Designing a minibinder against Serralysin C

A phenylalanine on a loop near the end of the chain is the landmark of this site on Serralysin C. Nearby lie a pair of isoleucines, a short helix and a cluster of acidic side chains. The binder is a 65-residue minibinder. All structures and binding changes here come from a computational model that scores predicted interfaces, and none is measured.

Target sequence: MSSIESLPTGGTWTHPENSPPTLRGTDQRERLEAKRGEPSVLIGGGGADQLVGRQGENIFKYEKSTDSLSDDPDTLLNFNPKEDEIDVSGVLKDNNISAINIQSGPPVEVGDVQLTHEFGVSTLNIKVNPEGPNFSVRVDGVHLLPQHINFFHSD

Starting binder: MSKSEQIELMFMNFILKVIRILLNLRRKKKRDPNLSDKELEKFFKKIEKETEDFIKQVEEVLKQQ

Folding the sequences together gives this model.
Amino acid sequence: MSSIESLPTGGTWTHPENSPPTLRGTDQRERLEAKRGEPSVLIGGGGADQLVGRQGENIFKYEKSTDSLSDDPDTLLNFNPKEDEIDVSGVLKDNNISAINIQSGPPVEVGDVQLTHEFGVSTLNIKVNPEGPNFSVRVDGVHLLPQHINFFHSD
Amino acid sequence: MSKSEQIELMFMNFILKVIRILLNLRRKKKRDPNLSDKELEKFFKKIEKETEDFIKQVEEVLKQQ
């Protein structure tokens, strides 16, 4: 049994034009909660955050590989595989990655992607740099599949 | 990596891009049920472009010695 870590609720809401309400965190460890009953974009920023989905279409968006690293990754809670997505297209673009290789083993080359599911937790791992930790995100209670993830930026 | 393995990887990446475009269209139509034909055409043009790019990539691989 896991107890939910008590993280301070944080983030600042903005309402970008032609985009859902967006909750943006800082570089601290924070809990960001989506709005109920409407779409939300959650951007945790740095630090190992808890990003909490709610009813409505949630986009868990990552802009930099350093926003969620394998040695201290974000955890997504209440991810709804029917409506939600994890958007890592900014991370890949920022690292000039235009193609990926989804594989069963740990990432070896830049662009390698591993999805695992163990003990009720899925983990997304992407090697984005030749050295250092991978970009990584944990998703509680969901068997994460490639269709749940937006890898490539649309024009 | 063999040519067939390169092409398989390119195809998987292409499929992921098309799936994303279709999911974005589904999300857009849910938020705006009266989506215009012109807006709908934009999504299909994106799929057409991805298909053309994929075919070009495959042709380039097949031309290698």

At the start, the binder's first helix spans the site. Its L9, N13, L16 and K17 cover target A99, I100, N101 and F152. In the middle, binder R20 forms a salt bridge with target E85 and hydrogen bonds to the backbone of target Q147 and I149. Farther along, binder R27, K30 and R31 face the target's acidic E57, E83 and E85. Every edit is to the binder and is made on the best design so far.

1. L16W+R31Y+K46Q scores far below the starting design, and no reliable pose emerges. Binder L16 rests on target I100, where tryptophan may be too bulky, and tyrosine at 31 cannot keep the salt bridge to target E57. K46, on the second helix, only grazes target S154, so it seems the least likely cause.

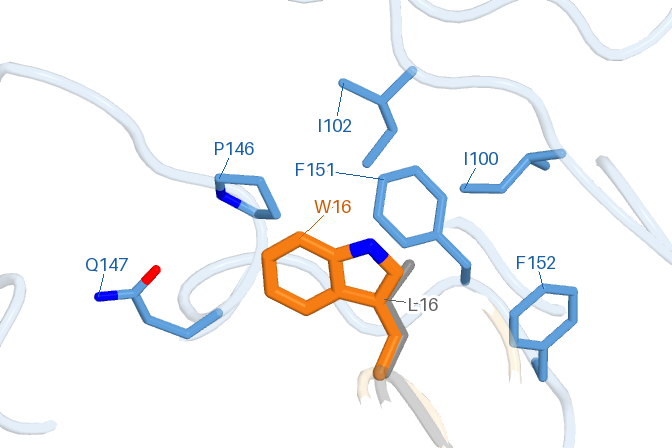
L16W laid onto the earlier pose near target I100, I102 and F152, with the old side chain gray, the new one orange and target residues blue. Here and below, any dashes link polar atoms that lie close in one sampled model; some don't hold up in repeat predictions, and the text doesn't count them.

2. L9N+N13F+K30Y is predicted to be highly damaging, leaving the binder's placement uncertain. In the starting design, L9 lies against target N101, N13 hydrogen bonds to the backbone of target I100, and K30 pairs with target E57 and E83. Phenylalanine cannot supply that hydrogen bond and tyrosine lacks the charge, so polar anchors are probably lost at both ends.

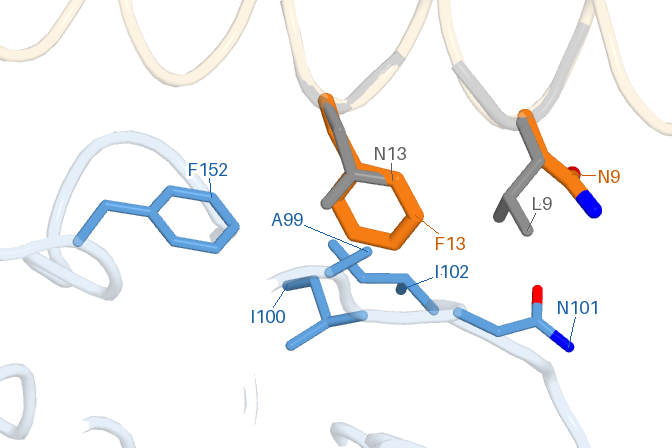
N13F and L9N laid onto the earlier pose beside target A99, I100 and N101.

3. N13H+R20L+R31F is far inferior by the score, and the model cannot settle on a complex. Both arginines give way to hydrophobic residues, removing their salt bridges to target E85 and E57, while histidine changes the shape of the side chain that bonds to target I100. Any of these could contribute.

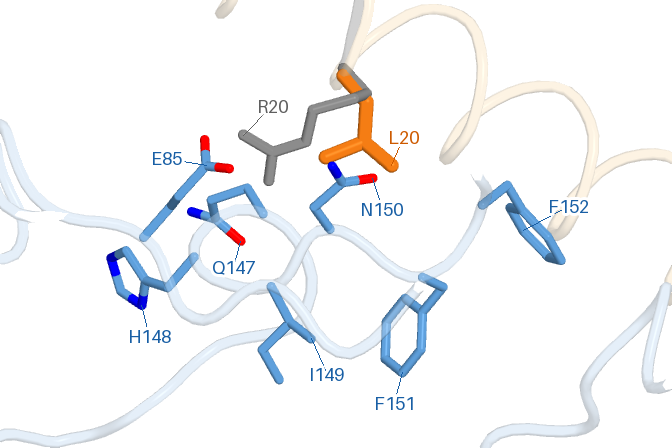
R20L laid onto the earlier pose among target E85, Q147, I149 and N150.

4. N13L+L23S+K46Q also falls far below the start, without a dependable pose. Binder L23 and K46 make only glancing contact, with target Q147 and S154 respectively, so suspicion falls on N13L. Leucine is close to asparagine in size but has no amide to offer the backbone of target I100.

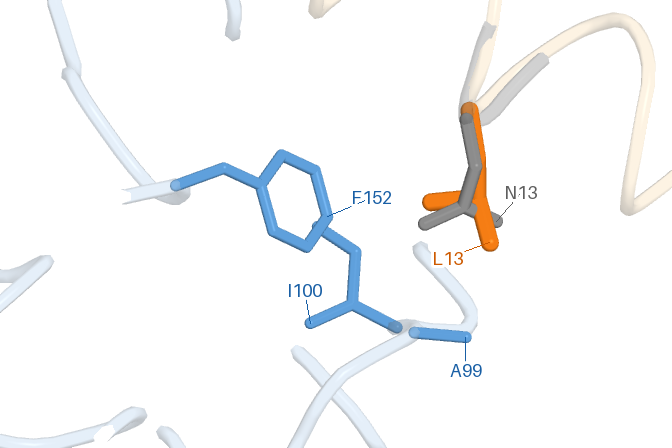
N13L laid onto the earlier pose next to target A99, I100 and F152.

5. R20A+L23A+E50Q scores far above the start and becomes the best design so far. Position 20 gives up its salt bridge and backbone hydrogen bonds, and the alanine sits against target F151. A23 now rests on target Q147, and Q50, on the second helix, reaches target F152, where E50 had no stable contact. The pose shifts: binder L9 leaves target N101, and N13 exchanges its bond to the target's I100 backbone for bonds to N101 and the I102 backbone. Two small side chains plausibly let the helix settle closer, although no edit is tested alone.

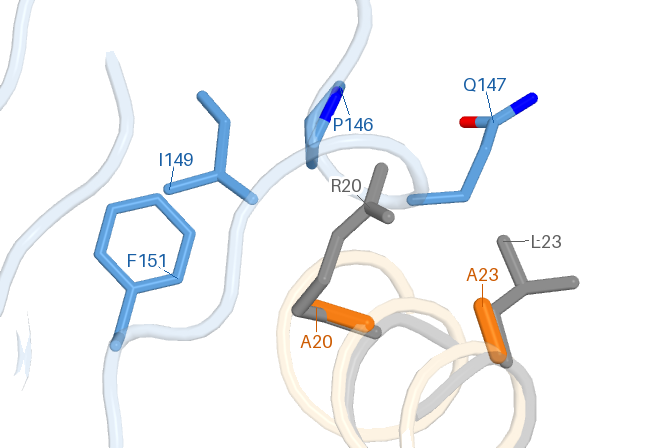
R20A and L23A, with the old binder laid onto the new pose, near target P146, Q147, I149 and F151.

6. With I21V+R27Q+E39D, the score drops far below the best design so far, and no pose can be trusted. In the shifted pose, binder R27 forms a salt bridge with target E85 and hydrogen bonds to the backbone of target Q147. Glutamine is shorter and uncharged. Valine at 21 also offers less surface to target F152, while binder E39 has no lasting contact to lose.

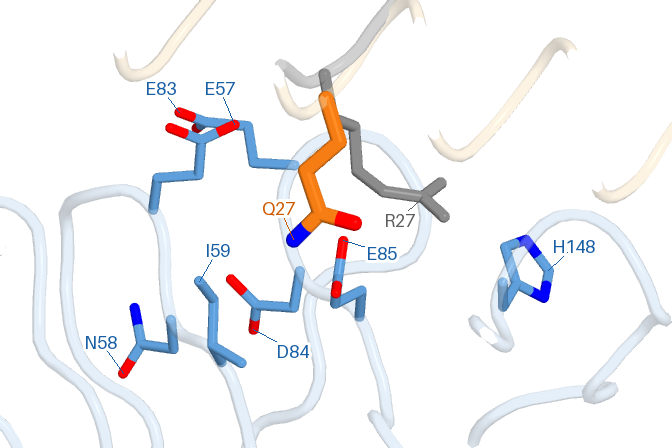
R27Q laid onto the earlier pose, facing target E57, E83, D84 and E85.

7. K17R+R27K+K30M is predicted to be very damaging, and the placement is unresolved. Binder K17 bonds to the target's I100 backbone and lies across I100, I102 and F152, a niche that may not fit arginine. Lysine at 27 keeps the charge but lacks the guanidinium that reaches both target E85 and Q147. Methionine at 30 cannot form the salt bridge to target E83.

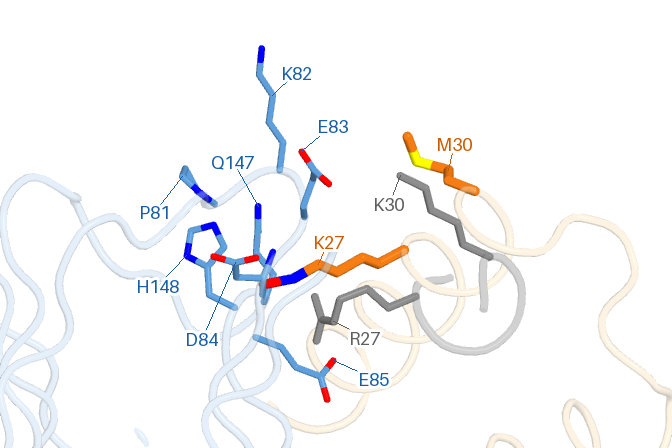
R27K and K30M beside target E83, D84, E85 and Q147.

8. N13V+K30G proves far inferior by the score and yields no credible pose. Valine cannot make N13's hydrogen bonds to target N101 and the I102 backbone, and glycine removes K30's pairing with target E83. Both residues also tend to favor a helix less than lysine does, which may add to the cost.

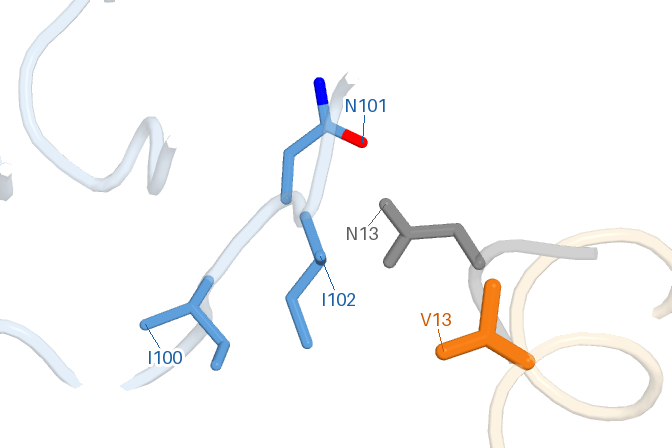
N13V beside target I100, N101 and I102.

9. N24A+K30Y scores plainly below the best design so far. Binder N24 hydrogen bonds to target N150 and lies against it, whereas alanine scarcely reaches it. Y30 leans on target E57 in place of the salt bridge to E83. Thinner coverage of N150, the lost charge or both could explain the decline.

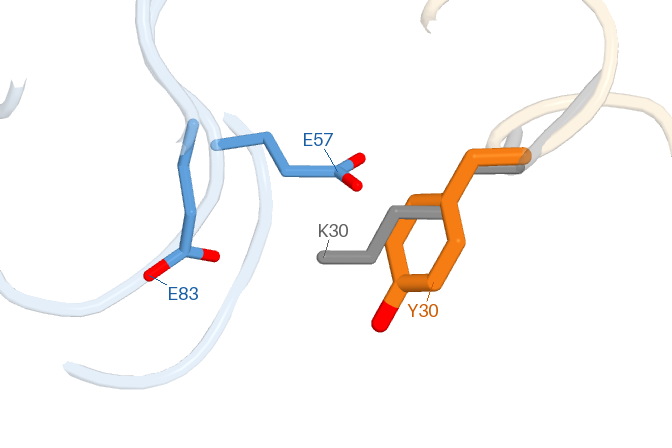
K30Y with target E57 and E83.

10. L16M+R27Q+K42A is predicted to be damaging. Methionine keeps L16's contacts with target I102 and P146, and A42 merely brushes target S154. The main change is at 27, where glutamine bonds to the backbone of target E83 and lets go of E85 and Q147. Binder R31 loses its salt bridge to target E85 too, and N24 moves its hydrogen bond from target N150 to the I149 backbone. Leaving E85 without these partners is the likeliest cost.

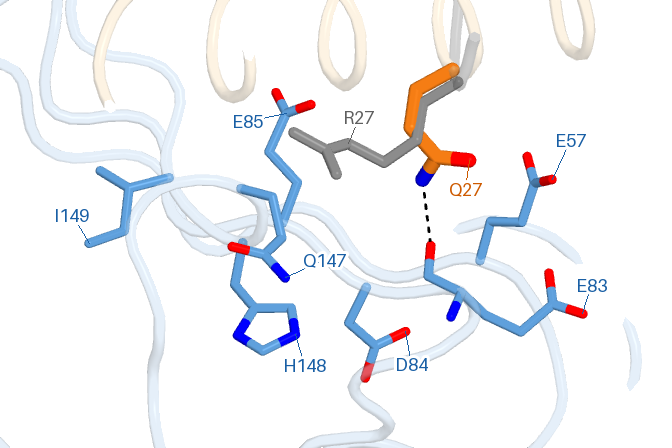
R27Q among target E83, E85 and Q147.

11. N24D+R27K+K46I scores far below the best design so far, with no convincing complex. Aspartate brings a negative charge beside target N150 on an already acidic surface, and lysine again replaces the arginine bridging target E85 and Q147. Isoleucine cannot make K46's hydrogen bonds to target S154 and the F152 backbone. Their shares of the loss cannot be separated.

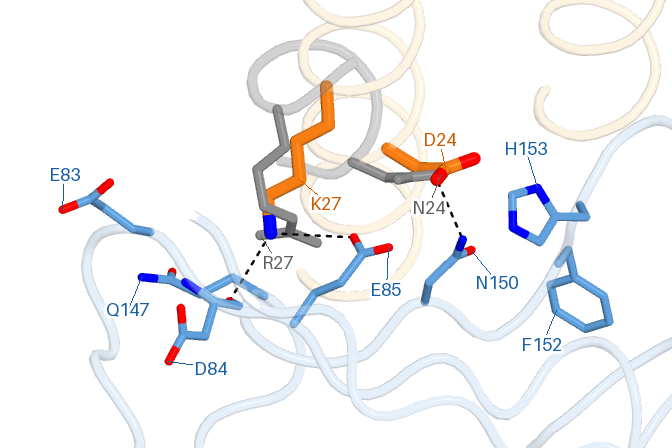
R27K and N24D near target E85, Q147 and N150.

12. By the score, K17E+R27Y+Q50N is far inferior, and its pose is undetermined. Glutamate at 17 cannot donate lysine's hydrogen bond to the target's I100 backbone, and tyrosine at 27 offers target E85 no positive charge. Asparagine at 50 may also be too short to reach target F152.

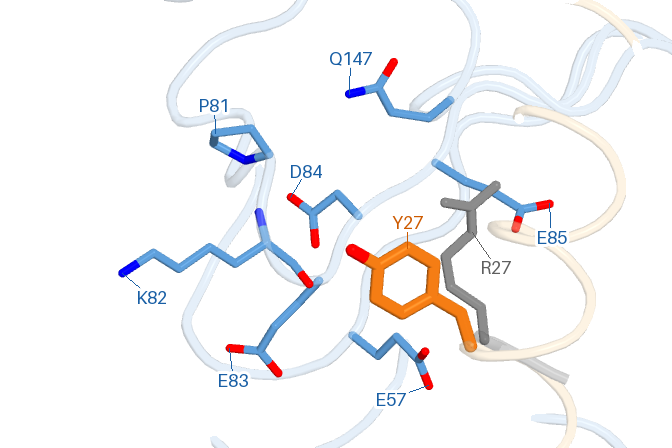
R27Y laid onto the earlier pose near target E83, E85 and Q147.

13. A20R+Q50I is predicted to be severely damaging, and the model finds no secure placement. The edits return a long side chain to the spot where alanine meets target F151, and replace the glutamine on target F152 with a branched residue. The shifted helix probably has no room for arginine, though Q50I may contribute.

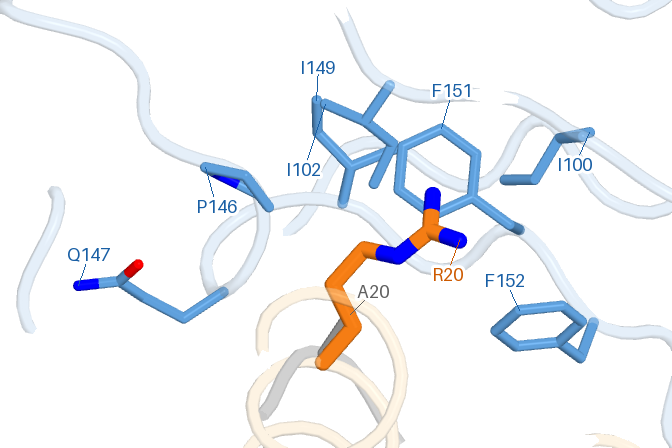
A20R laid onto the earlier pose among target P146, I149, F151 and F152.

14. I21F+E39D scores clearly below the best design so far. Position 39 stays away from the target. F21 contacts target F152 as isoleucine did, but binder K17 and Q50 lose their contact with it, and K46 moves its backbone hydrogen bond from target F152 to H153. The larger ring seems to displace its neighbors around F152.

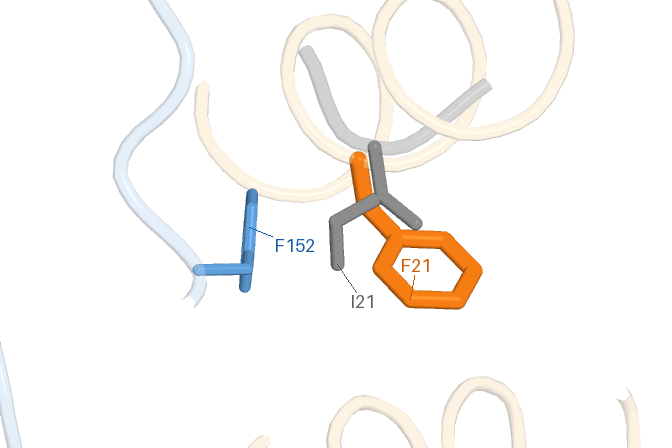
I21F against target F152.

15. N24L+K46L is predicted to be advantageous and becomes the best design so far. L24 keeps contact with target N150 without the hydrogen bond, and L46 stays on target F152 while giving up lysine's bonds to its backbone and to S154. Binder A20 moves from target F151 to F152, K17 leaves F152, and N13 loses its bond to target N101. Nonpolar packing appears to outweigh the lost hydrogen bonds, which water could satisfy anyway. The credit belongs to the pair.

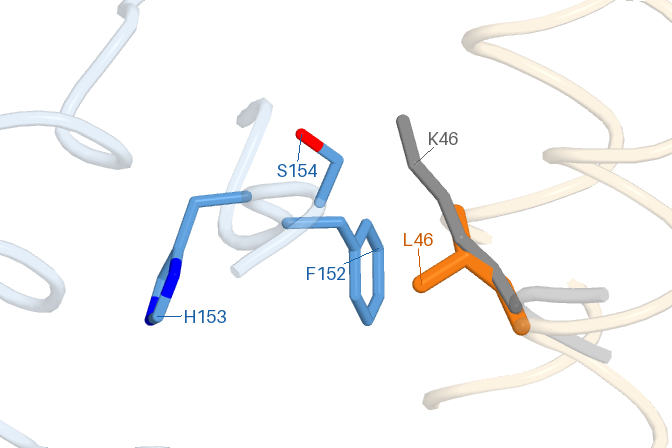
K46L beside target F152, H153 and S154.

16. A20R+L24D+L46K scores far below the new best design. R20 regains its salt bridge to target E85 but gives up alanine's contacts with P146 and F152. D24 leaves target N150 for S154, and K46 leaves target F152 for S154 and D155. The pose slides back toward the starting one, with binder L9 on target N101 and N13 bonded to the I100 backbone. The added polar contacts apparently cannot repay the loss of close packing.

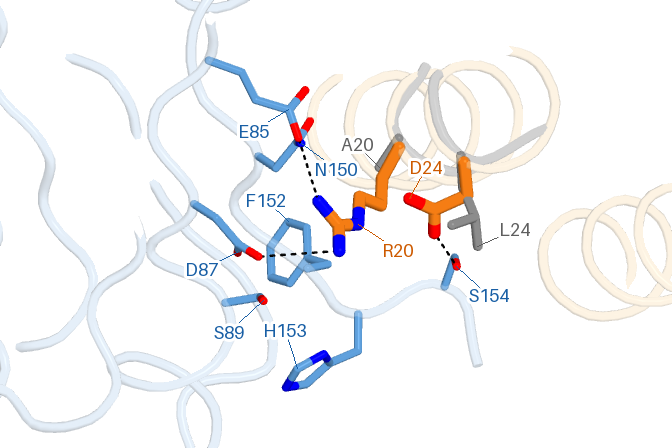
A20R and L24D, with the old binder laid onto the new pose, near target E85, N150, F152 and S154.

17. K17D+A23M+K30L is far inferior by the score, and no firm pose is found. Aspartate lacks both K17's reach over target I100 and I102 and its donor for the I100 backbone. Methionine may crowd target Q147, where alanine fits, and leucine removes the salt bridge K30 now makes with target E57.

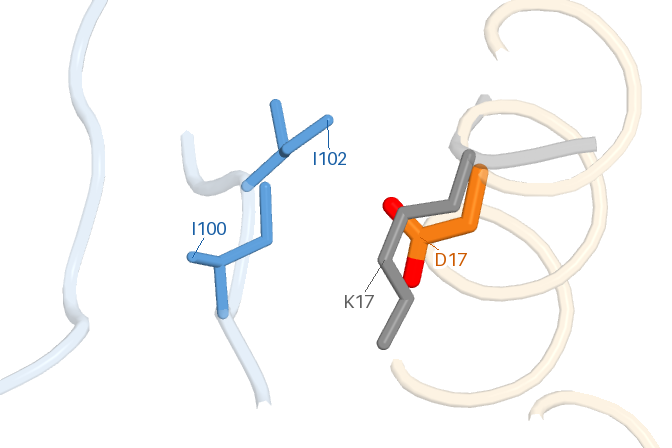
K17D laid onto the earlier pose beside target I100 and I102.

The best design overall is variant 15, which carries R20A+L23A+E50Q and N24L+K46L. It scores far above the start, and its interface is predicted with confidence.

Final binder: MSKSEQIELMFMNFILKVIAILALLRRKKKRDPNLSDKELEKFFKLIEKQTEDFIKQVEEVLKQQ

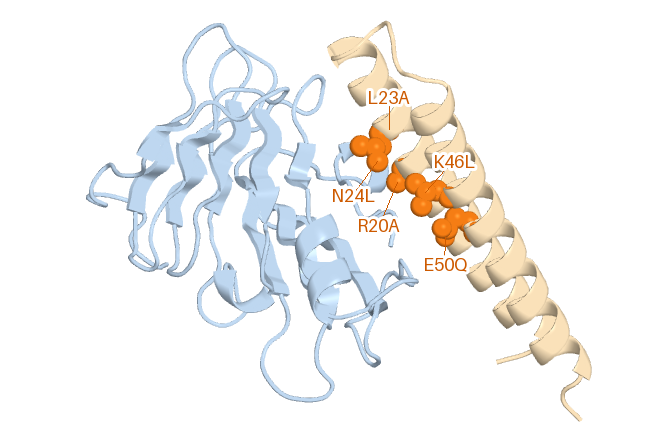
The whole final complex, with the target pale blue, the binder pale orange and side chains that differ from the start as orange spheres.

Every variant combines edits, so the preferences at single positions are inferences. At the center, the predictions favor a close, largely nonpolar fit. Alanines at binder positions 20 and 23 lie against target P146, F152 and Q147. Medium-sized aliphatic residues surround them: L16 on target I102, L24 on target N150, and I21 and L46 on target F152. Binder Q50 arrives with the largest gain but has no steady contact in the final model, so its role is uncertain.

At the ends, the predictions favor specific polar side chains. Binder N13 and K17 hydrogen bond to the backbone of target I102 and I100, and binder K49 to that of target S98. The acidic end calls for positive charge: arginine at 27 for target E85 and the Q147 backbone, lysine at 30 for target E57, and arginine at 31 for both E57 and E85.

The predictions argue against a long side chain at 20, even one that makes a salt bridge, against aromatic bulk at 16 or 21, and against acidic residues at 17 or 24. Every variant that replaces binder N13, K17, R27, K30 or R31 scores lower, including those that exchange lysine and arginine.